Scientist: The target is a carrier domain-containing protein from Bacillota: MNNKLEGIFSGLVPPETLQQIACQYDDIADTNIKELGVDSLAIMELVLRIEESLDIIIDYETFSVEQVATPRLIMNMLASGQVS

The starting antibody Fv, numbered sequentially along each chain, is: VH: QVQLVQSGAEVKKPGASVKVSCKASGYSFTAAITHWVRQAPGQGLEWMGTIFPYSGGTNYAQKFQGRVSMTRDTSTSTVYMELSSLRYEDTAVYYCARDTPYLDEDGNFFPLDYLKYWGQGTLVTVSS VL: QSVLTQPASVSGSPGQSITISCTGTSSYDLKRGPVSWYQQHPGKAPKLMIYEDSKRASGVSSRFSGSKSGNTASLTISGLQAEDEADYYCFSRRTVYTQVFGGGTKLTVL

Predicted complex (target, then binder):
Amino acid sequence: MNNKLEGIFSGLVPPETLQQIACQYDDIADTNIKELGVDSLAIMELVLRIEESLDIIIDYETFSVEQVATPRLIMNMLASGQVS
Amino acid sequence: QVQLVQSGAEVKKPGASVKVSCKASGYSFTAAITHWVRQAPGQGLEWMGTIFPYSGGTNYAQKFQGRVSMTRDTSTSTVYMELSSLRYEDTAVYYCARDTPYLDEDGNFFPLDYLKYWGQGTLVTVSS
Amino acid sequence: QSVLTQPASVSGSPGQSITISCTGTSSYDLKRGPVSWYQQHPGKAPKLMIYEDSKRASGVSSRFSGSKSGNTASLTISGLQAEDEADYYCFSRRTVYTQVFGGGTKLTVL
Repeated sequence: MNNKLEGIFSGLVPPETLQQIACQYDDIADTNIKELGVDSLAIMELVLRIEESLDIIIDYETFSVEQVATPRLIMNMLASGQVS
Repeated sequence: QVQLVQSGAEVKKPGASVKVSCKASGYSFTAAITHWVRQAPGQGLEWMGTIFPYSGGTNYAQKFQGRVSMTRDTSTSTVYMELSSLRYEDTAVYYCARDTPYLDEDGNFFPLDYLKYWGQGTLVTVSS
Repeated sequence: QSVLTQPASVSGSPGQSITISCTGTSSYDLKRGPVSWYQQHPGKAPKLMIYEDSKRASGVSSRFSGSKSGNTASLTISGLQAEDEADYYCFSRRTVYTQVFGGGTKLTVL
């Protein structure tokens, strides 16, 4: 179970989707987060949680939502400690 | 157009709690992060925390952790800040403020870490 | 004491330029993220003047400019006018839990 990834999505997706992220990651790793229930307002909170986890501040004028478009992209970012 | 209107002045005794409201009108209530900032008489501005009106998620400055609670009511476009166990040094003007989110070409909102819209302030006086 | 250091006061004569500094610490580094500046007249709410280090807010006079170099942000006011007399605060975020204003600078126009 990836506690960091679970923390990123907690409260921003339905509980059943959070369960999939925690326990069935391979099934949804390449699913667009908007299809998982993260709408345009939730992205704002999701990105701030990623910043906290990486101990960085993202330059939002150069940032693209495609960089966090899937759980796999977010997981890779958390593992590398870098945005793009 | 965007307007933040706060509740009126309060006088409280030490040990009591106070709950200040901040009602938004104009642009989308849930599209921005609301900050609470206070200012003691003759002193500078002090950041207290944030609330996401969309999710209700909160982030508090460590100094206020355990004494502050921020909530919202989306049906009335109002956020609340409650400060408990009041002390004389909590006498201050309390402001709500909202950032201006960055809106990308796809309609996604991002915070920009600056406070464009401010309420008029609410004086809370703690005295015996 | 704020972790963002501003001079307690600055003064200038009408028509002069002045600069207000805002300096972080080794542990609260202003290079990390954007700085914004706020003007506050007595009895009034603060007003956003500069955001993202150097961008003027809508409706703010071109006499106001901002910059950041290393761990120091600066607000410069050219062509000082009497209405510029106010308190000025820098603001920066390190984390979602750690956001601070500088201690504030009182500008007097003599």

What does the site look like?

Colleague: It is a hydrophobic patch, including Leu41, Ile43, Met44, Val47, Leu48 and Tyr60, with an acidic rim. Heavy CDR3 covers the patch, heavy CDR2 lies by Asp39 and Glu45, and basic light-chain residues meet Glu51, Asp55 and Glu61. However plausible, all these structures and binding effects are predictions, not measurements.

Scientist: So if I introduce heavy Asp104→Gln and light Arg32→Lys, does binding go down?

Colleague: No, it is predicted to hold steady. Heavy Asp104 only grazes target Val65, whereas glutamine hydrogen-bonds to the Phe63 backbone. Light Lys32, however, loses arginine's salt bridge with target Asp55. Gain and loss may cancel, and the parent sequence stays.

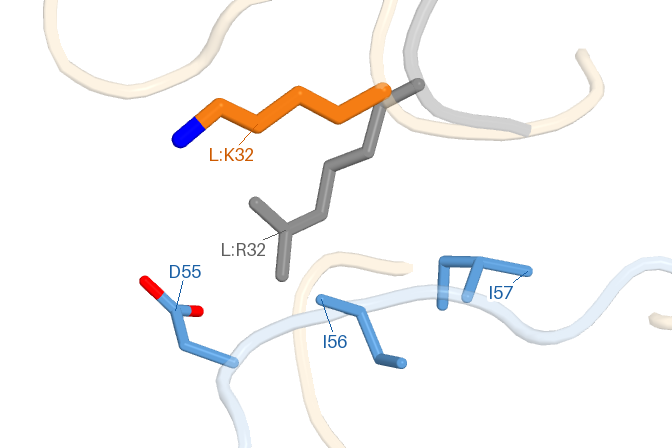
Light Arg32→Lys near target Asp55 and Ile57, with the old side chain gray, the new one orange and target residues blue. Only one of the repeated predictions is pictured each time, with dashes for its possible hydrogen bonds; the text follows the consensus of the predictions, so the two can differ.

Scientist: Is the heavy Tyr102→Trp variant worth pursuing?

Colleague: No, it is predicted to bind worse. The tyrosine lightly touches target Tyr60 and Glu61. With tryptophan there is no reliable pose, so poor accommodation of the larger ring is only a guess.

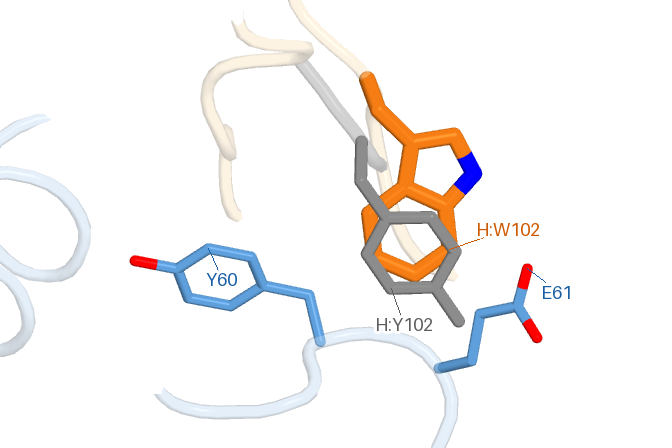
Heavy Tyr102→Trp with target Tyr60 and Glu61.

Scientist: What verdict would you give heavy Leu112→Tyr?

Colleague: Unfavourable; predicted binding goes down. The leucine just brushes target Tyr60, and the variant's placement is uncertain. An aromatic ring may crowd neighbouring heavy Pro111, which rests on the patch.

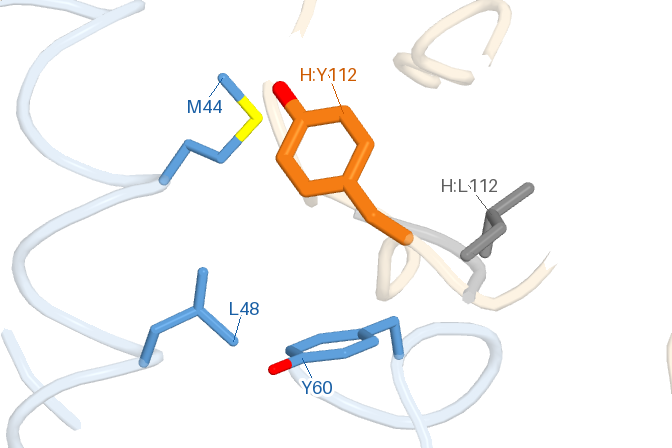
Heavy Leu112→Tyr overlaid on the parent's pose, with target Met44, Leu48 and Tyr60.

Scientist: Describe the binding consequence of heavy Phe52→Asn.

Colleague: Decline, as modelled. The phenylalanine lies against target Met44, Glu45 and Leu48. The variant has no dependable pose, but a polar amide probably suits this largely greasy spot poorly.

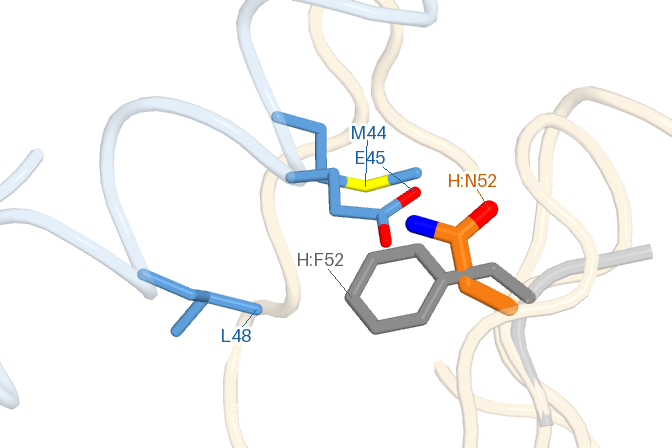
Heavy Phe52→Asn overlaid on the parent's pose, with target Met44, Glu45 and Leu48.

Scientist: How does heavy Thr30→Leu stack up against the parent sequence?

Colleague: Ahead of it in predicted binding, so the swap is kept. Leucine seems a natural neighbour for target Leu41, yet it makes only glancing contact, as threonine does. A salt bridge appears between light Arg94 and target Asp55, but the local contacts don't explain the gain.

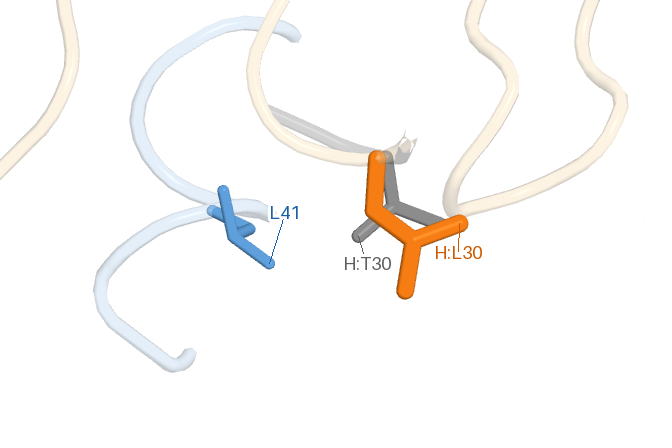
Heavy Thr30→Leu beside target Leu41.

Scientist: If I introduce light Val96→Arg, does binding go down?

Colleague: Yes, predicted binding drops sharply, and no pose is trustworthy. The valine sits against target Leu48. Despite the acidic residues nearby, a long, charged side chain is probably a poor substitute at that compact nonpolar contact.

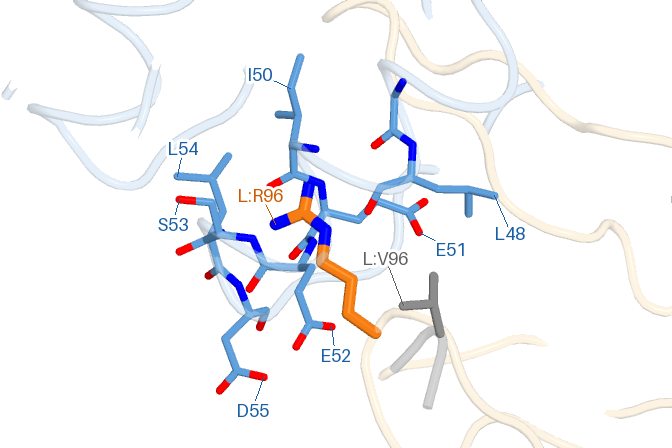
Light Val96→Arg overlaid on the parent's pose, with target residues including Leu48, Glu51 and Glu52.

Scientist: Is heavy Tyr54→Trp with heavy Asn108→Arg worth pursuing?

Colleague: No, it is expected to bind far worse. Heavy Tyr54 hydrogen-bonds to target Asp39 and leans on Leu41 and Ala42, while heavy Asn108 hydrogen-bonds to target Lys34 and touches Ile43. Tryptophan may be too bulky, or arginine may repel Lys34. The pose is unresolved, and neither swap can be singled out.

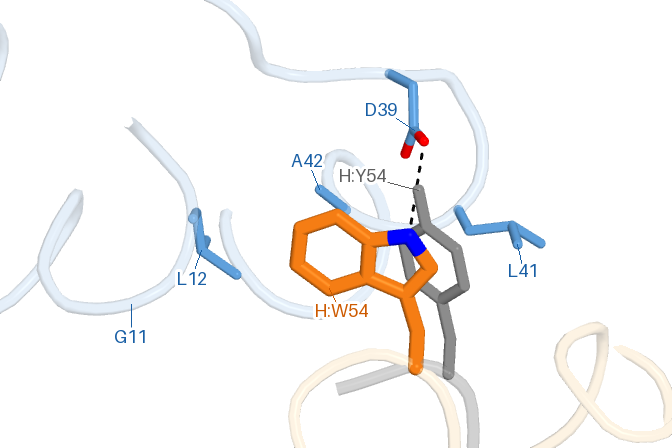
Heavy Tyr54→Trp with target Asp39, Leu41 and Ala42.

Scientist: What is your verdict on heavy Ser55→Thr with heavy Leu112→Ser?

Colleague: Favourable; computed binding goes up, and both are carried forward. Threonine, with its extra methyl, packs against target Glu45 where serine makes a hydrogen bond. Heavy Ser112 gives up leucine's faint touch on target Tyr60. Heavy Pro101 gains target Met44, while heavy Phe52 loses Leu48. Less bulk at 112 may let the loop settle, which would fit tyrosine's setback there, but the credit can't be divided.

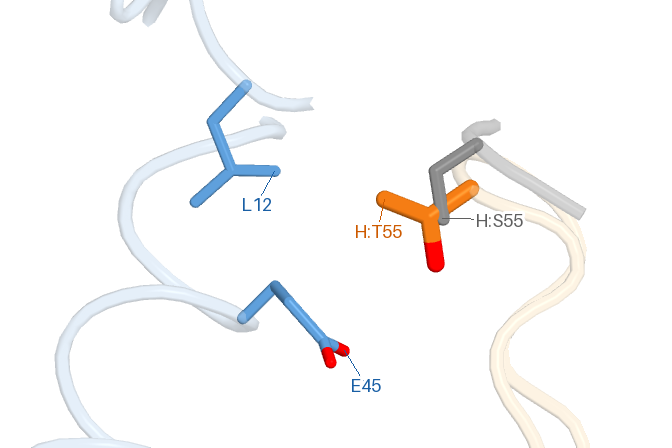
Heavy Ser55→Thr with target Leu12 and Glu45.

Scientist: What does light Gly33→Ser do to binding?

Colleague: Decline, by prediction. Both residues merely skim target Ile57. However, light Arg32 loses its salt bridge and backbone hydrogen bond to target Asp55, and light Arg93 comes off Ile57. Glycine may permit a loop shape that positions those arginines.

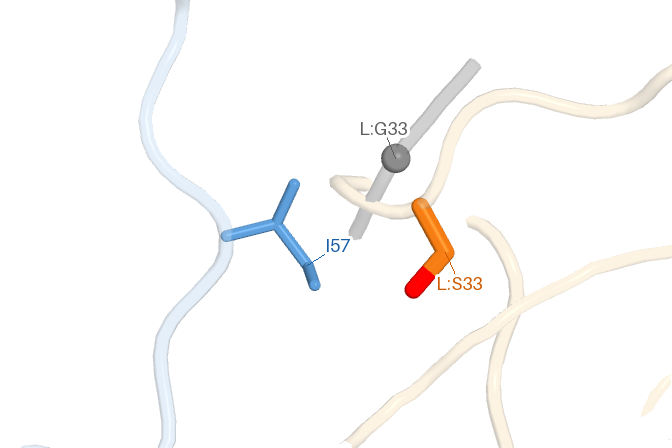
Light Gly33→Ser beside target Ile57.

Scientist: How does heavy Tyr54→His with heavy Asn108→Tyr compare with the parent sequence?

Colleague: Ahead in predicted binding, so both join it. Histidine retains the hydrogen bond to target Asp39 and the contacts with Leu41 and Ala42. Heavy Tyr108 gives up the bond to target Lys34 but spreads across Asp39, Ser40, Ile43 and Val65. Heavy Thr55 and Asp104 gain hydrogen bonds to target Glu45 and the Val65 backbone, respectively, and heavy Phe52 regains Leu48, though some packing on Met44 goes. The ring's wider coverage plausibly helps, but neither swap appears alone.

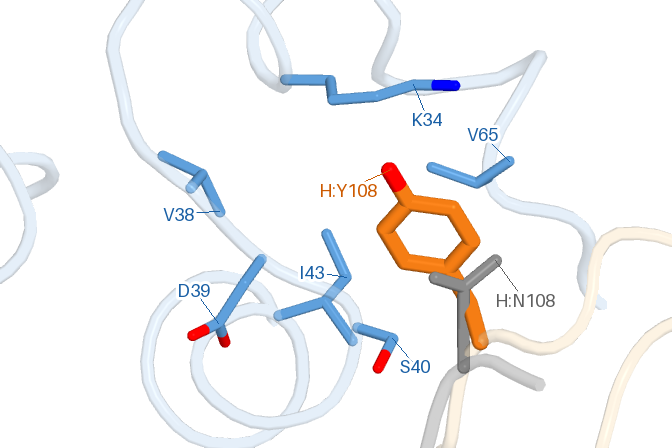
Heavy Asn108→Tyr with target Lys34, Asp39, Ser40, Ile43 and Val65.

Scientist: And if I introduce heavy Phe52→Val, does binding go down?

Colleague: No, it is predicted to go up, and valine stays. It only grazes target Met44 and Glu45, giving up the ring's packing there and on Leu48. Meanwhile heavy Thr55 settles against target Leu12 and Glu45, and light Arg93 against Ile57, although light Arg32 loses packing on Asp55. Given asparagine's result, I infer that this position prefers a nonpolar residue, and that a smaller one lets its neighbours approach.

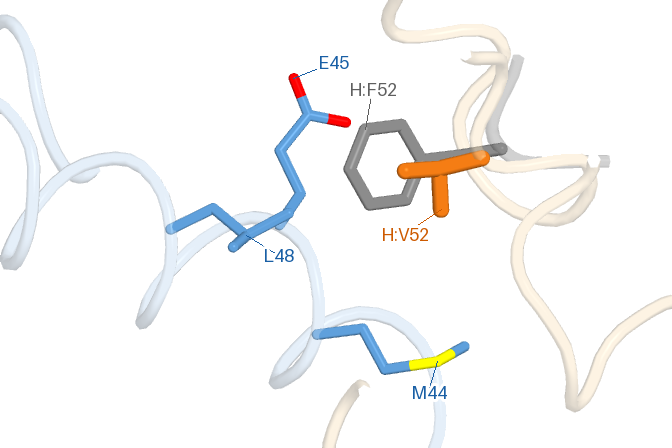
Heavy Phe52→Val with target Met44, Glu45 and Leu48.

Scientist: Is heavy Thr55→Ala with heavy Tyr108→Gln worth pursuing?

Colleague: No, predicted binding is much worse, with no convincing pose. The threonine touches target Leu12 and Ala42 and hydrogen-bonds to Glu45, which alanine's side chain cannot do. Glutamine lacks the flat ring that covers target Ile43 and Val65. Either loss could be responsible.

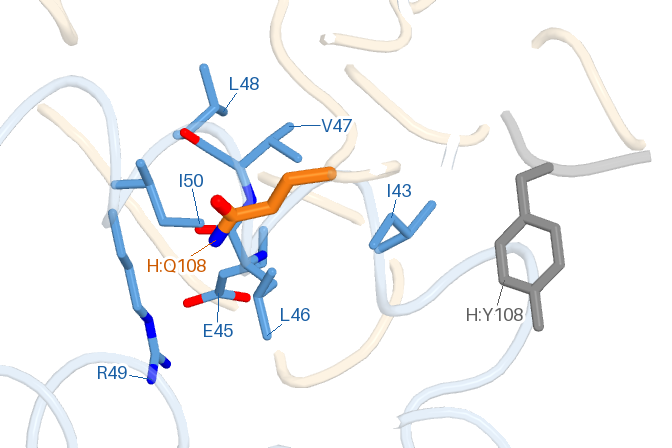
Heavy Tyr108→Gln overlaid on the parent's pose, with target residues including Ile43, Glu45 and Val47.

Scientist: What verdict would you give heavy Thr55→Arg with heavy Phe109→Ile?

Colleague: Strongly unfavourable; modelled binding falls, and the pose is in doubt. Arginine could pair with target Glu45 but may not fit threonine's niche. Heavy Phe109 rests on target Leu41 and Met44 and forms a backbone-to-backbone hydrogen bond with Ser40, an arrangement that branched isoleucine might disturb. The two effects can't be separated.

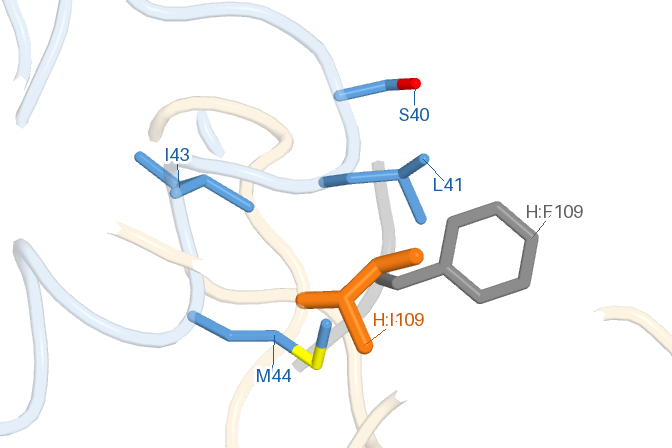
Heavy Phe109→Ile overlaid on the parent's pose, with target Ser40, Leu41 and Met44.

Scientist: Give me a verdict on heavy Phe110→Met with light Thr95→Ser.

Colleague: Decline, and a steep one in the predictions. Heavy Phe110 nestles among target Ile43, Val47, Tyr60, Phe63, Ser64 and Val65, whereas light Thr95 hardly reaches Glu52 and Asp55. I suspect flexible methionine can't replace the rigid ring, but with paired swaps and no credible pose, that remains an inference.

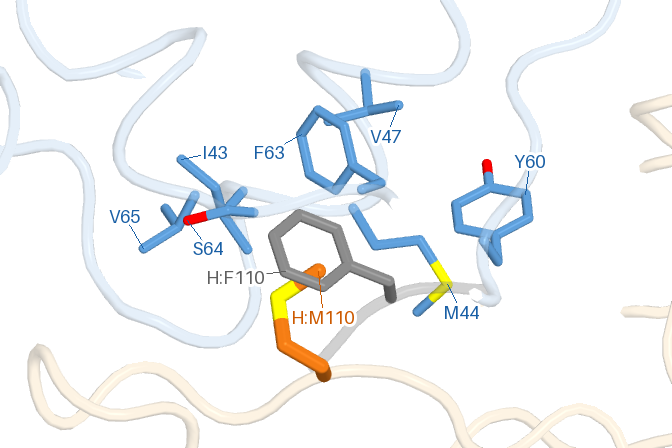
Heavy Phe110→Met with target Ile43, Val47, Tyr60, Phe63 and Val65.

Scientist: How does heavy Tyr108→Ser with heavy Phe109→Arg stack up?

Colleague: Far behind the parent sequence in predicted binding, with no settled pose. Serine is probably too small to cover target Ile43 and Val65 as tyrosine does, and arginine would bring charge to Leu41 and Met44. Two rings go at once, so neither takes the blame alone.

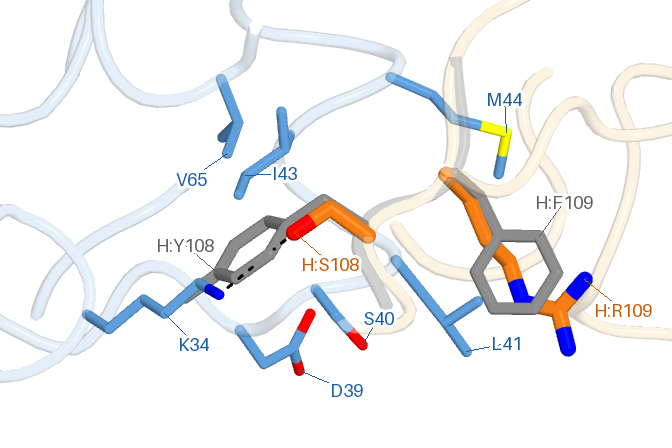
Heavy Tyr108→Ser and Phe109→Arg with target Ser40, Leu41, Ile43, Met44 and Val65.

Scientist: Which design comes out best overall?

Colleague: The one carrying heavy Thr30→Leu, Phe52→Val, Tyr54→His, Ser55→Thr, Asn108→Tyr and Leu112→Ser, with the light chain unchanged. It is predicted to bind far better than the starting design, with a confidently modelled interface.

Its sequence is: VH: QVQLVQSGAEVKKPGASVKVSCKASGYSFLAAITHWVRQAPGQGLEWMGTIVPHTGGTNYAQKFQGRVSMTRDTSTSTVYMELSSLRYEDTAVYYCARDTPYLDEDGYFFPSDYLKYWGQGTLVTVSS VL: QSVLTQPASVSGSPGQSITISCTGTSSYDLKRGPVSWYQQHPGKAPKLMIYEDSKRASGVSSRFSGSKSGNTASLTISGLQAEDEADYYCFSRRTVYTQVFGGGTKLTVL

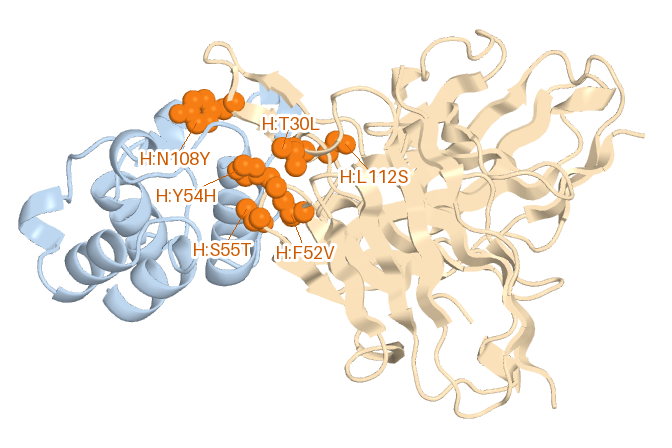
The whole final complex, with the target pale blue, the binder pale orange and side chains that differ from the start as orange spheres.

Scientist: What does this target want from a binder?

Colleague: The predictions favour aromatic rings at heavy 108, 109 and 110, followed by Pro111, covering the target's hydrophobic patch, with a backbone hydrogen bond to Ser40. Alongside, they favour compact nonpolar residues at heavy 52 and light 96, leucine at heavy 30, histidine at heavy 54 bonding to target Asp39, and threonine at heavy 55 bonding to target Glu45. On the rim, light Arg32, Arg93 and Lys55 pair with target Asp55, Glu51 and Glu61, respectively, and glycine is preferred at light 33.

They disfavour bulkier rings at heavy 102 and 112, a polar amide at heavy 52, and arginine at light 96. Variants that remove the central rings or put arginine over the patch also fare badly, though the evidence at those heavy-chain positions comes only from paired swaps.